# Antibody Fv design against a DinI family protein

Target sequence: MRIEIMLVKNQKTSQSVVDAFREEVDKRVIALFPNAVVQVRQGSYNKIEMPGVEVDEDRRRLNDLLQNVWADDSWLH

Starting Fv (VH and VL, each numbered sequentially): VH: QVQLVQSGAEVKKPGSSVKVSCKASGGSISNFLIHWVRQAPGQGLEWIGRINLSSGNTNYNQKFKGRATITADKSTSTAYMELSSLRSEDTAVYYCARFQTKGGQLLNYWGQGTLVTVSS VL: QIQLTQSPSSLSASVGDRVTITCSASSSLFGIYWYQQKPGKAPKAWIYYTDRLASGVPSRFSGSGSGTDYTLTISSLQPEDFATYYCQQLSLGLATFGGGTKVEIK

The predicted pose of the binder on its target:
């Protein structure tokens, strides 16, 4: 199971924000899917890809988790 | 069944300040975000800012920086929005709202709104 | 700060018509929310995470889109759908609303 996240590159998404985001996502994803691998990179736009996640409910749970983390800032320090 | 209950309508003079309260009831305030949104008569929704009730952390719409102050009282589960240097164009209904999801459940609640009228 | 542009600002349509409302973002999003507001009332959550209907929302409503371009569609307009619809984004503790689309029934 692989989750690939692209974060749009701008002044709000510094490397420290990216690192904190990845840490929080790793923590929450591993709690649901212990064998999952999360990759976060920066690029031209925000995108979530879940190659090899075949169960629709698993994709929905992961998407909900990721959007909930992104909408909040409690994980920033 | 969380409810957001706001303070009553206010009539203010230009140059003064207003402080609107928003009490969250019926649940835990852990990681509870309260957003403030206003709507002038006949106009759209305008986001002012938000606060985390448990941590006190805030974010503001840049348009309102310097005039809006959002605070929280954890012991009463209440958020406050204070707007200073009021002008007639600040006449609006002021809403507090929650925009979150927890455990797949949509947590989207709006207070009843507080009409603030600024007139001489 | 992310800008959301809704189109059209208003529309008038007949019962049974298919209605499409668009929301364009100045920066790529992970998804958006849609709200319905009737006169004198607070807005109600209508669609969240781009395509998920809030509880009690009729199945004639749907949402779609990705990146910077999103839509709300009403497949067969009903008289009770008269309202103003707003799109909204949430990111890193910040929120933005679109300017709204007023839907009037002929």
């Amino acid at each position: 199971m692989r989750i690939e996240i692209m974060l749009v590159k701008n002044q709000k998404t510094s490397q420290s924000v990216v690192d904190a985001f990845r840490e929080e996502v790793d923590k929450r994803v591993i709690a649901l899917f212990p064998n999952a691998v999360v990759q976060v990179r920066q690029g031209s736009y925000n995108k979530i890809e879940m190659p090899g996640v075949e169960v629709d409910e698993d994709r929905r749970r992961l998407n909900d988790l990721l959007q909930n983390v992104w909408a909040d800032d409690s994980w920033l320090h | 069944q969380v409810q957001l209950v706001q303070s009553g309508a206010e009539v203010k003079k230009p140059g003064s300040s207003v402080k609107v309260s928003c009490k969250a009831s019926g649940g835990s305030i852990s990681n509870f975000l309260i957003h403030w949104v206003r709507q002038a008569p006949g106009q759209g929704l305008e986001w002012i800012g938000r606060i985390n009730l448990s941590s006190g952390n805030t974010n503001y719409n840049q348009k309102f920086k310097g005039r809006a102050t959002i605070t929280a009282d954890k012991s009463t589960s209440t958020a406050y929005m204070e707007l200073s240097s009021l002008r007639s164009e600040d006449t609006a209904v002021y809403y507090c709202a929650r925009f979150q999801t927890k455990g797949g459940q949509l947590l989207n609640y709006w207070g009843q709104g507080t009409l603030v009228t600024v007139s001489s | 700060q992310i800008q959301l542009t809704q189109s059209p600002s208003s529309l008038s349509a007949s019962v049974g018509d298919r209605v499409t409302i668009t929301c364009s973002a100045s920066s790529s999003l992970f998804g958006i929310y849609w709200y319905q507001q009737k006169p004198g009332k607070a807005p109600k959550a209508w669609i969240y995470y781009t395509d998920r209907l809030a509880s009690g929302v009729p199945s004639r409503f749907s949402g779609s889109g990705s990146g910077t371009d999103y839509t709300l569609t009403i497949s067969s307009l009903q008289p009770e759908d008269f309202a103003t619809y707003y799109c909204q984004q949430l990111s890193l503790g910040l929120a933005t609303f679109g300017g709204g689309t007023k839907v009037e029934i002929k």

Every structure and binding outcome described here comes from computation, not from experiment.

## The VL loops around target W70

The variant with VL L29G and VL L92I is predicted to bind worse than the starting design, which remains the reference. VL I92 keeps the backbone hydrogen bond to target W70, but its side chain trades contact with target W75 for V17. Hydrogen bonds from VH to target D72 and D73 also disappear. Isoleucine's different branching may suit this surface less well, or glycine may loosen CDR-L1.

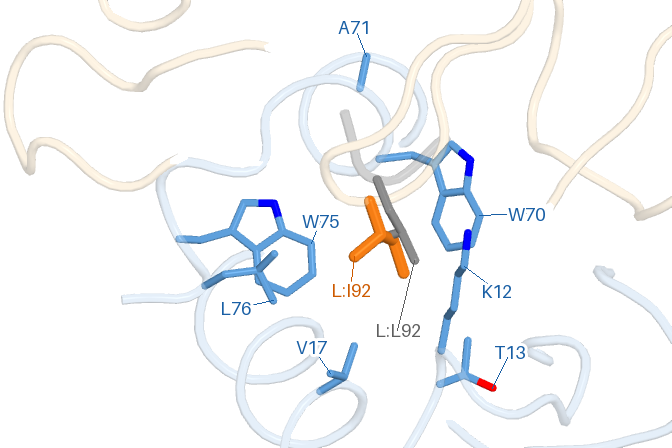
VL L92I beside target V17, W70 and W75, with the old side chain gray, the new one orange and target residues blue. Dashes in these pictures mark polar contacts in a single prediction; the text counts only contacts that most of the models share.

With VL L29F and VL L92F, the Fv is predicted to bind far worse. In the reference, VL L29 only grazes target N46, while VL L92 rests against target W70 and W75. Two aromatic rings may be too bulky here, but the variant has no reliably modelled position from which to judge.

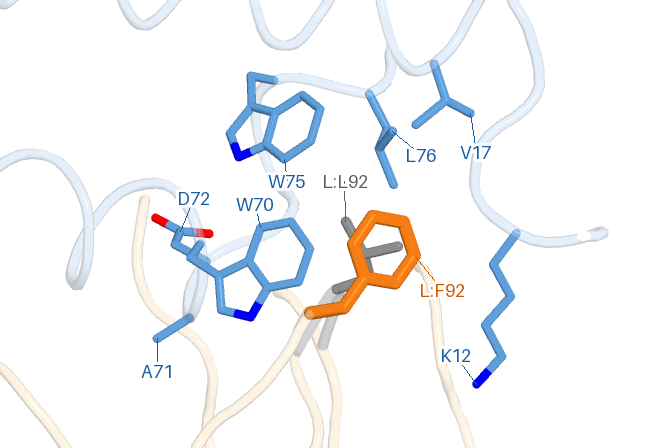
VL L92F with target W70, W75 and L76.

Pairing VL S91G with VL L92R gives a variant predicted to bind worse. Glycine gives up most of serine's contact with target W70. Arginine reaches target T13 and the K12 backbone with hydrogen bonds, but loses leucine's contact with W75. The polar gains apparently do not repay the lost packing.

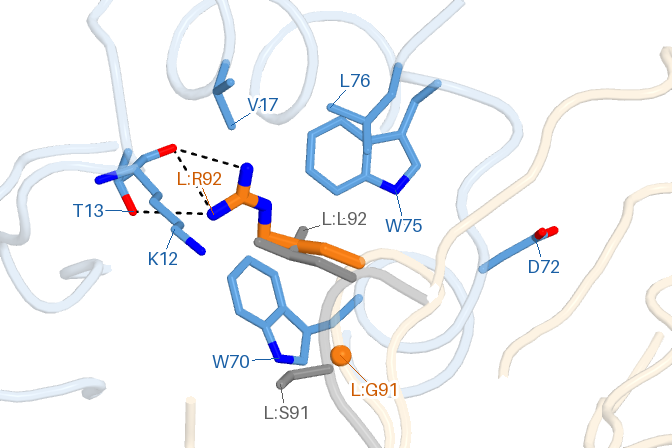
VL L92R and VL S91G with target K12, T13, W70 and W75.

## CDR-H3 and target N68

The replacements VH T101V, VH Q105H and VL L94R are together predicted to bind better, and this variant becomes the reference. VH 101, formerly just brushing target N68, now hydrogen-bonds to it through the backbone, and VL S91 gains a hydrogen bond to target W70. These gains may outweigh the lost bond from VH N31 to target D72. VH H105 makes no consistent contact, and VL R94 sits near the similarly positive target K12, so contacts reveal no benefit from either.

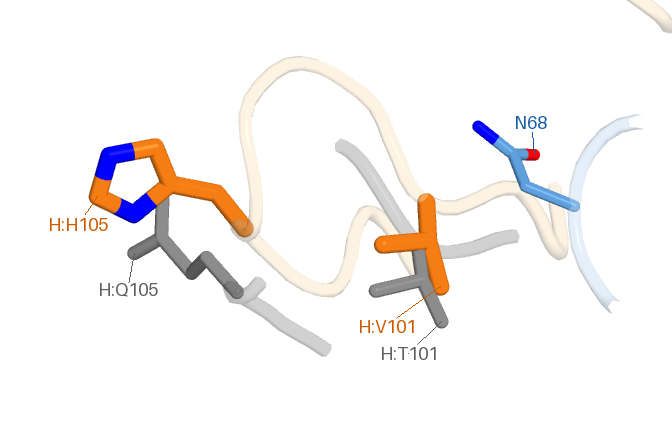
VH T101V and VH Q105H with target N68.

A variant combining VH F99G with the reversion VH V101T is predicted to bind better, and both replacements are carried forward. The backbone bond to target N68 survives, so it does not require valine. Neither residue at VH 99 holds a contact with the target, but VH H105 now lies against target A71 and D72. Removing the phenyl ring may let CDR-H3 settle closer.

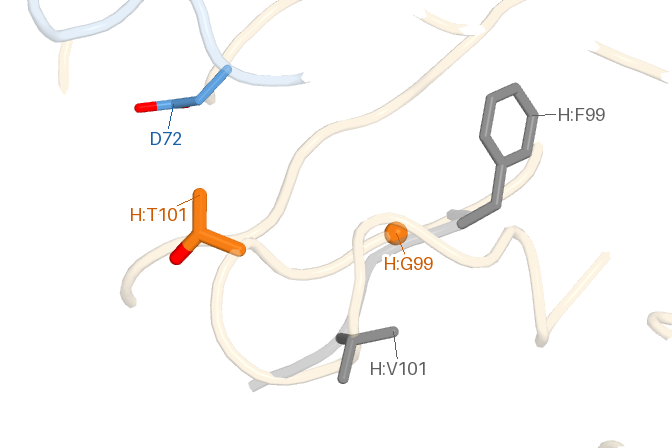
VH V101T and VH F99G with target D72, the old binder superimposed on the new pose.

VH H105E with VL L29V is predicted to bind much worse. In the reference, the histidine hydrogen-bonds to target N68 and touches A71 and D72. Glutamate retains only A71, and its negative charge is plausibly unwelcome beside D72. VL 29 stays marginal, but VH T101 loses its bond to target N68, and VL F30 shifts from target K47 and L66 toward I48.

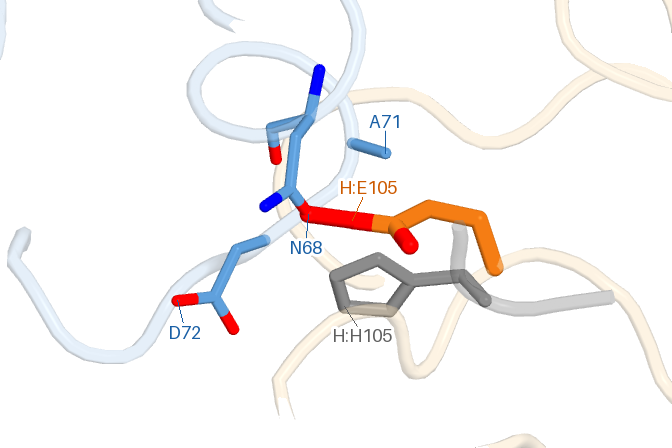
VH H105E with target N68, A71 and D72.

## The VL loops and neighboring VH positions

Together, VL L29V, S91G and L92Y are predicted to bind far worse. Valine reaches target W70, and tyrosine adds target T13 and L76 to leucine's contacts. However, glycine removes serine's hydrogen bond to target W70, and the bond from VH T101 to target N68 is lost. Broader packing seems a poor substitute for these bonds.

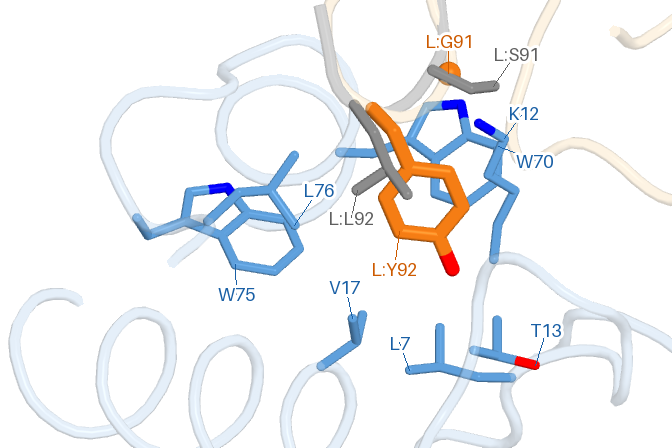
VL L92Y and VL S91G with target T13, W70, W75 and L76.

The variant carrying VH H105Q, VL L29V and VL L90Q is predicted to bind worse. Both glutamines still touch target A71, but histidine's contacts with target N68 and D72 are gone. VH T101 again loses its backbone bond, and VL F30 again leaves target K47 and L66 for I48, so the cost may be spread over several loops.

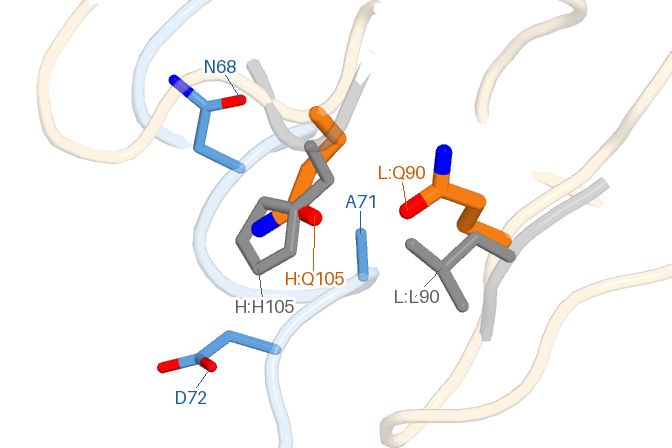
VH H105Q and VL L90Q with target N68, A71 and D72.

With VL F30M and VL R52Y, the design is predicted to bind worse. The phenylalanine covers a largely hydrophobic patch, and methionine loses target I5, L7, K47 and L66 while gaining I48 and a backbone bond to Q67. Tyrosine still lies against target R60 but cannot reproduce arginine's salt bridge to D64. The bridge from VL D51 to target R60 also goes. Reduced packing and lost charge pairing could both contribute.

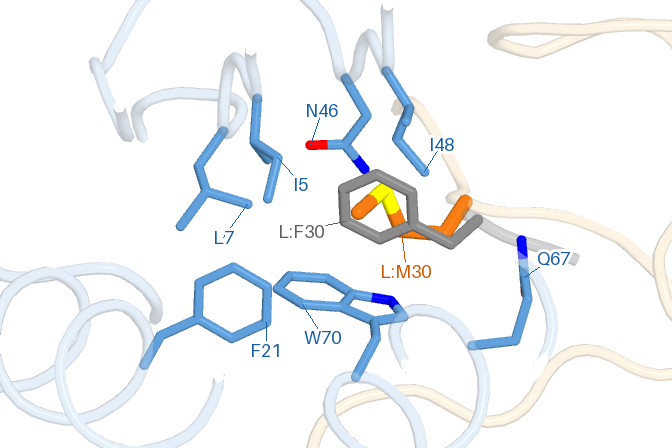
VL F30M with target I5, L7, N46, I48, Q67 and W70.

VH R50Q plus VL L92T is predicted to bind worse. Neutral glutamine hardly reaches target D73, where arginine forms a salt bridge. Threonine preserves leucine's contacts and adds target L76, which makes the missing bridge a likelier cause, although VL F30 also slips off target K47 and L66.

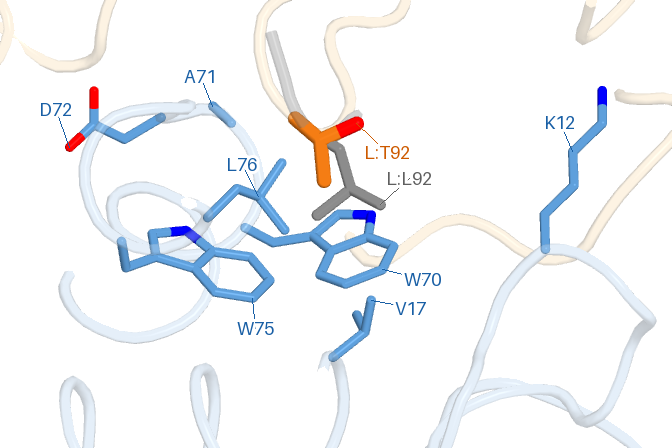
VL L92T with target W70, W75 and L76.

Combining VH H105F and VL R94G yields a variant predicted to bind far worse. Phenylalanine cannot make histidine's hydrogen bond to target N68. Glycine removes a positive charge near target K12 but may make CDR-L3 too flexible. Both ideas are tentative, because the modelled complex is too uncertain to show new contacts.

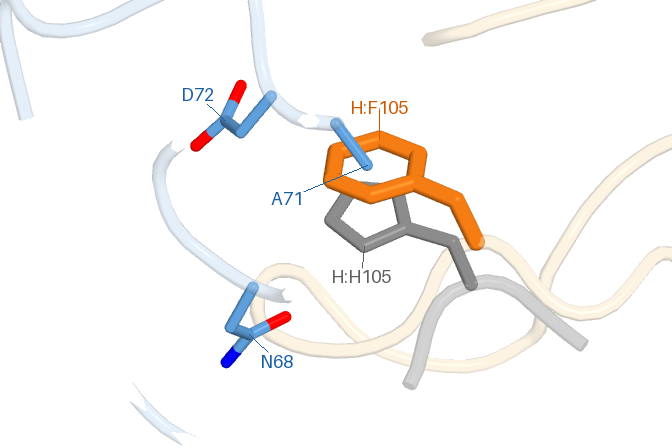
VH H105F with target N68, A71 and D72.

The pair VH H105Q and VL L90Q, this time with VL L29 intact, is predicted to bind worse. Both positions keep target A71, while VH 105 again loses target N68 and D72. Glutamine may be a poor stand-in for the histidine ring, or too polar for the leucine site. VH T101 and VL F30 hold their contacts, suggesting that VL L29V disturbs them in the earlier three-replacement version.

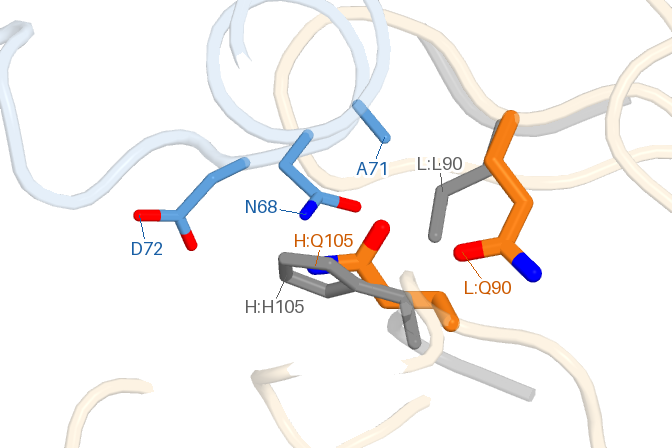
VH H105Q and VL L90Q beside target N68, A71 and D72.

An Fv with VL G31S, L90S and R94G is predicted to bind much worse. No dependable pose emerges, so contacts cannot explain the result. Judging from the reference, serine at VL 31 could crowd a spot near target Q67, while serine at VL 90 offers less surface to target A71. Both variants containing VL R94G lack a reliable pose, though neither isolates it.

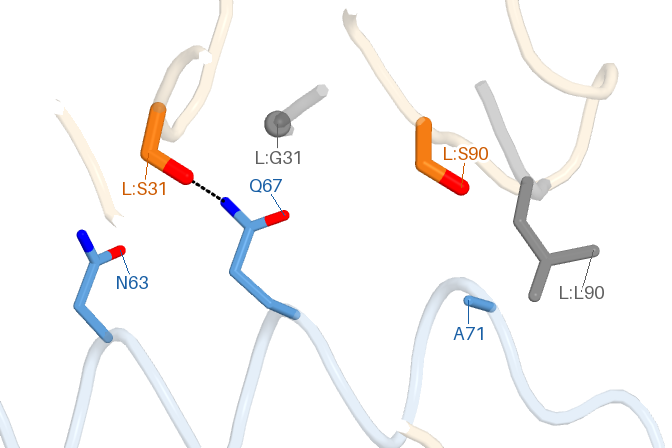
VL L90S and VL G31S with target N63, Q67 and A71.

The two arginine replacements VL L29R and VL Y49R produce a variant predicted to bind far worse. VL R49 gains a salt bridge to target D64 and still hydrogen-bonds to N68, but lacks tyrosine's packing against N68. VL R29 only skims the target. The bridge from VL D51 to target R60 and the bond from VH T101 to target N68 both vanish, so the new charges may unsettle existing interactions.

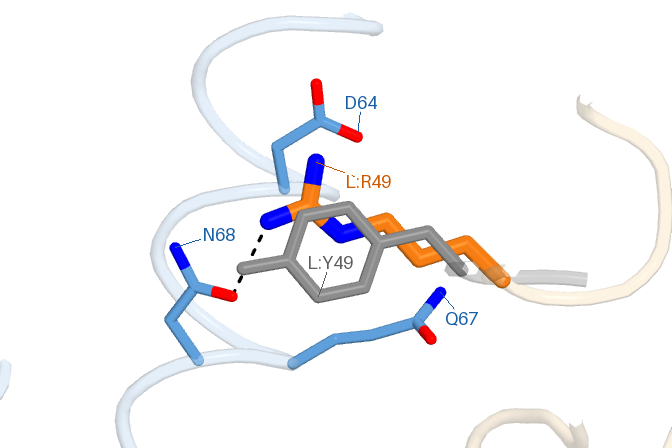
VL Y49R with target D64, Q67 and N68.

## CDR-H1 and CDR-H2 at target D73

With VH L33H and VH R50H, the variant is predicted to bind better and becomes the reference. VH 50 exchanges its salt bridge to target D73 for a hydrogen bond, and VH 33, previously without a stable contact, grazes target D72 and D73. VH N52 gains hydrogen bonds to target D73 and S74, and VH N57 gains one to the D73 backbone. A shorter side chain at VH 50 may let CDR-H2 approach, but the glutamine variant gains no such network, so one or both histidines probably matter.

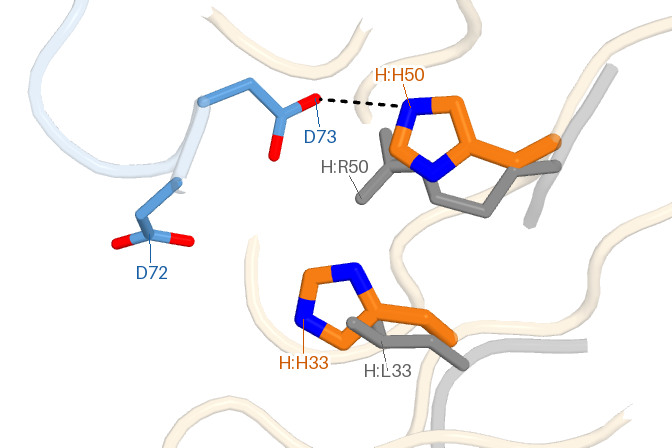
VH R50H and VH L33H with target D72 and D73.

## CDR-L3 and CDR-L2 along target Q67 to A71

On this reference, VL S91G with VL L92R is predicted to bind far worse. Arginine keeps leucine's contacts with target W70, W75 and L76 and adds bonds to the K12 and A71 backbones. Glycine, however, forfeits serine's hydrogen bond and packing at target W70. Bonds from VH N52 to target S74 and from VL T50 to target Q67 also go. Every variant with glycine at VL 91 fares poorly, which points to a role for serine.

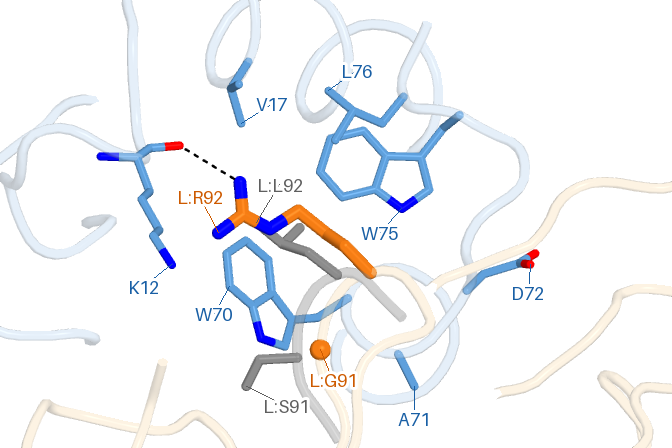
VL L92R and VL S91G with target K12, W70, A71, W75 and L76.

The variant with VL T50V and VL G93A is predicted to bind much worse. Valine resembles threonine in shape but lacks its hydroxyl, and the hydrogen bond to target Q67 is lost. Alanine keeps the backbone bond to target A71 and now touches D73. Although VH H33 gains a bond to target D73, VH H50 and N52 lose theirs, suggesting that the added methyl group disturbs this polar network.

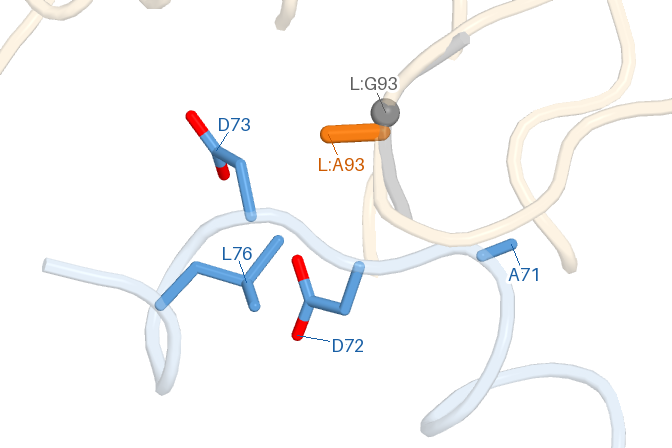
VL G93A with target A71, D72 and D73.

## The whole interface

The best design carries VH L33H, R50H, F99G and Q105H together with VL L94R. It is predicted to bind far better than the starting Fv, with a confidently modelled interface.

Final sequence: VH: QVQLVQSGAEVKKPGSSVKVSCKASGGSISNFHIHWVRQAPGQGLEWIGHINLSSGNTNYNQKFKGRATITADKSTSTAYMELSSLRSEDTAVYYCARGQTKGGHLLNYWGQGTLVTVSS VL: QIQLTQSPSSLSASVGDRVTITCSASSSLFGIYWYQQKPGKAPKAWIYYTDRLASGVPSRFSGSGSGTDYTLTISSLQPEDFATYYCQQLSLGRATFGGGTKVEIK

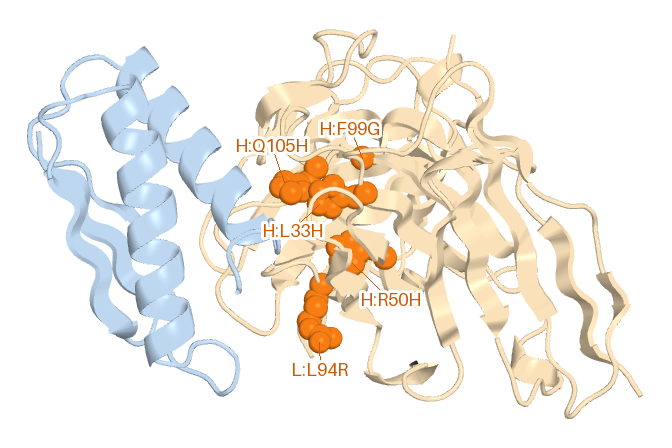
The final complex, with the target pale blue, the binder pale orange and side chains that differ from the start as orange spheres.

Because every variant changes several positions, preferences at single sites are inferences. On VL, the predictions favor an aromatic F30 over target I5, L7, L66 and W70, and leucines at VL 90 and 92 against target A71 and the W70, W75 and L76 patch, respectively. They favor small hydroxyl side chains at VL S91 and T50, bonding to target W70 and Q67, and glycine at VL 93. VL Y49 lies along the target helix, VL D51 and R52 pair with target R60 and D64, and the untested VL S28 holds target N46.

On VH, the predictions favor hydrogen-bonding side chains at H50, N52, N57 and N59 around target D73, with VH H33 nearby. They also favor VH H105 and the VH T101 backbone at target N68, accompanied by glycine at VH 99.

The predictions disfavor a negative charge at VH 105, glycine at VL 91 or 94, and replacement of VL L29, despite its slight contact. They also disfavor gaining packing or a salt bridge at the expense of the hydrogen bonds to target N68, W70 and D73.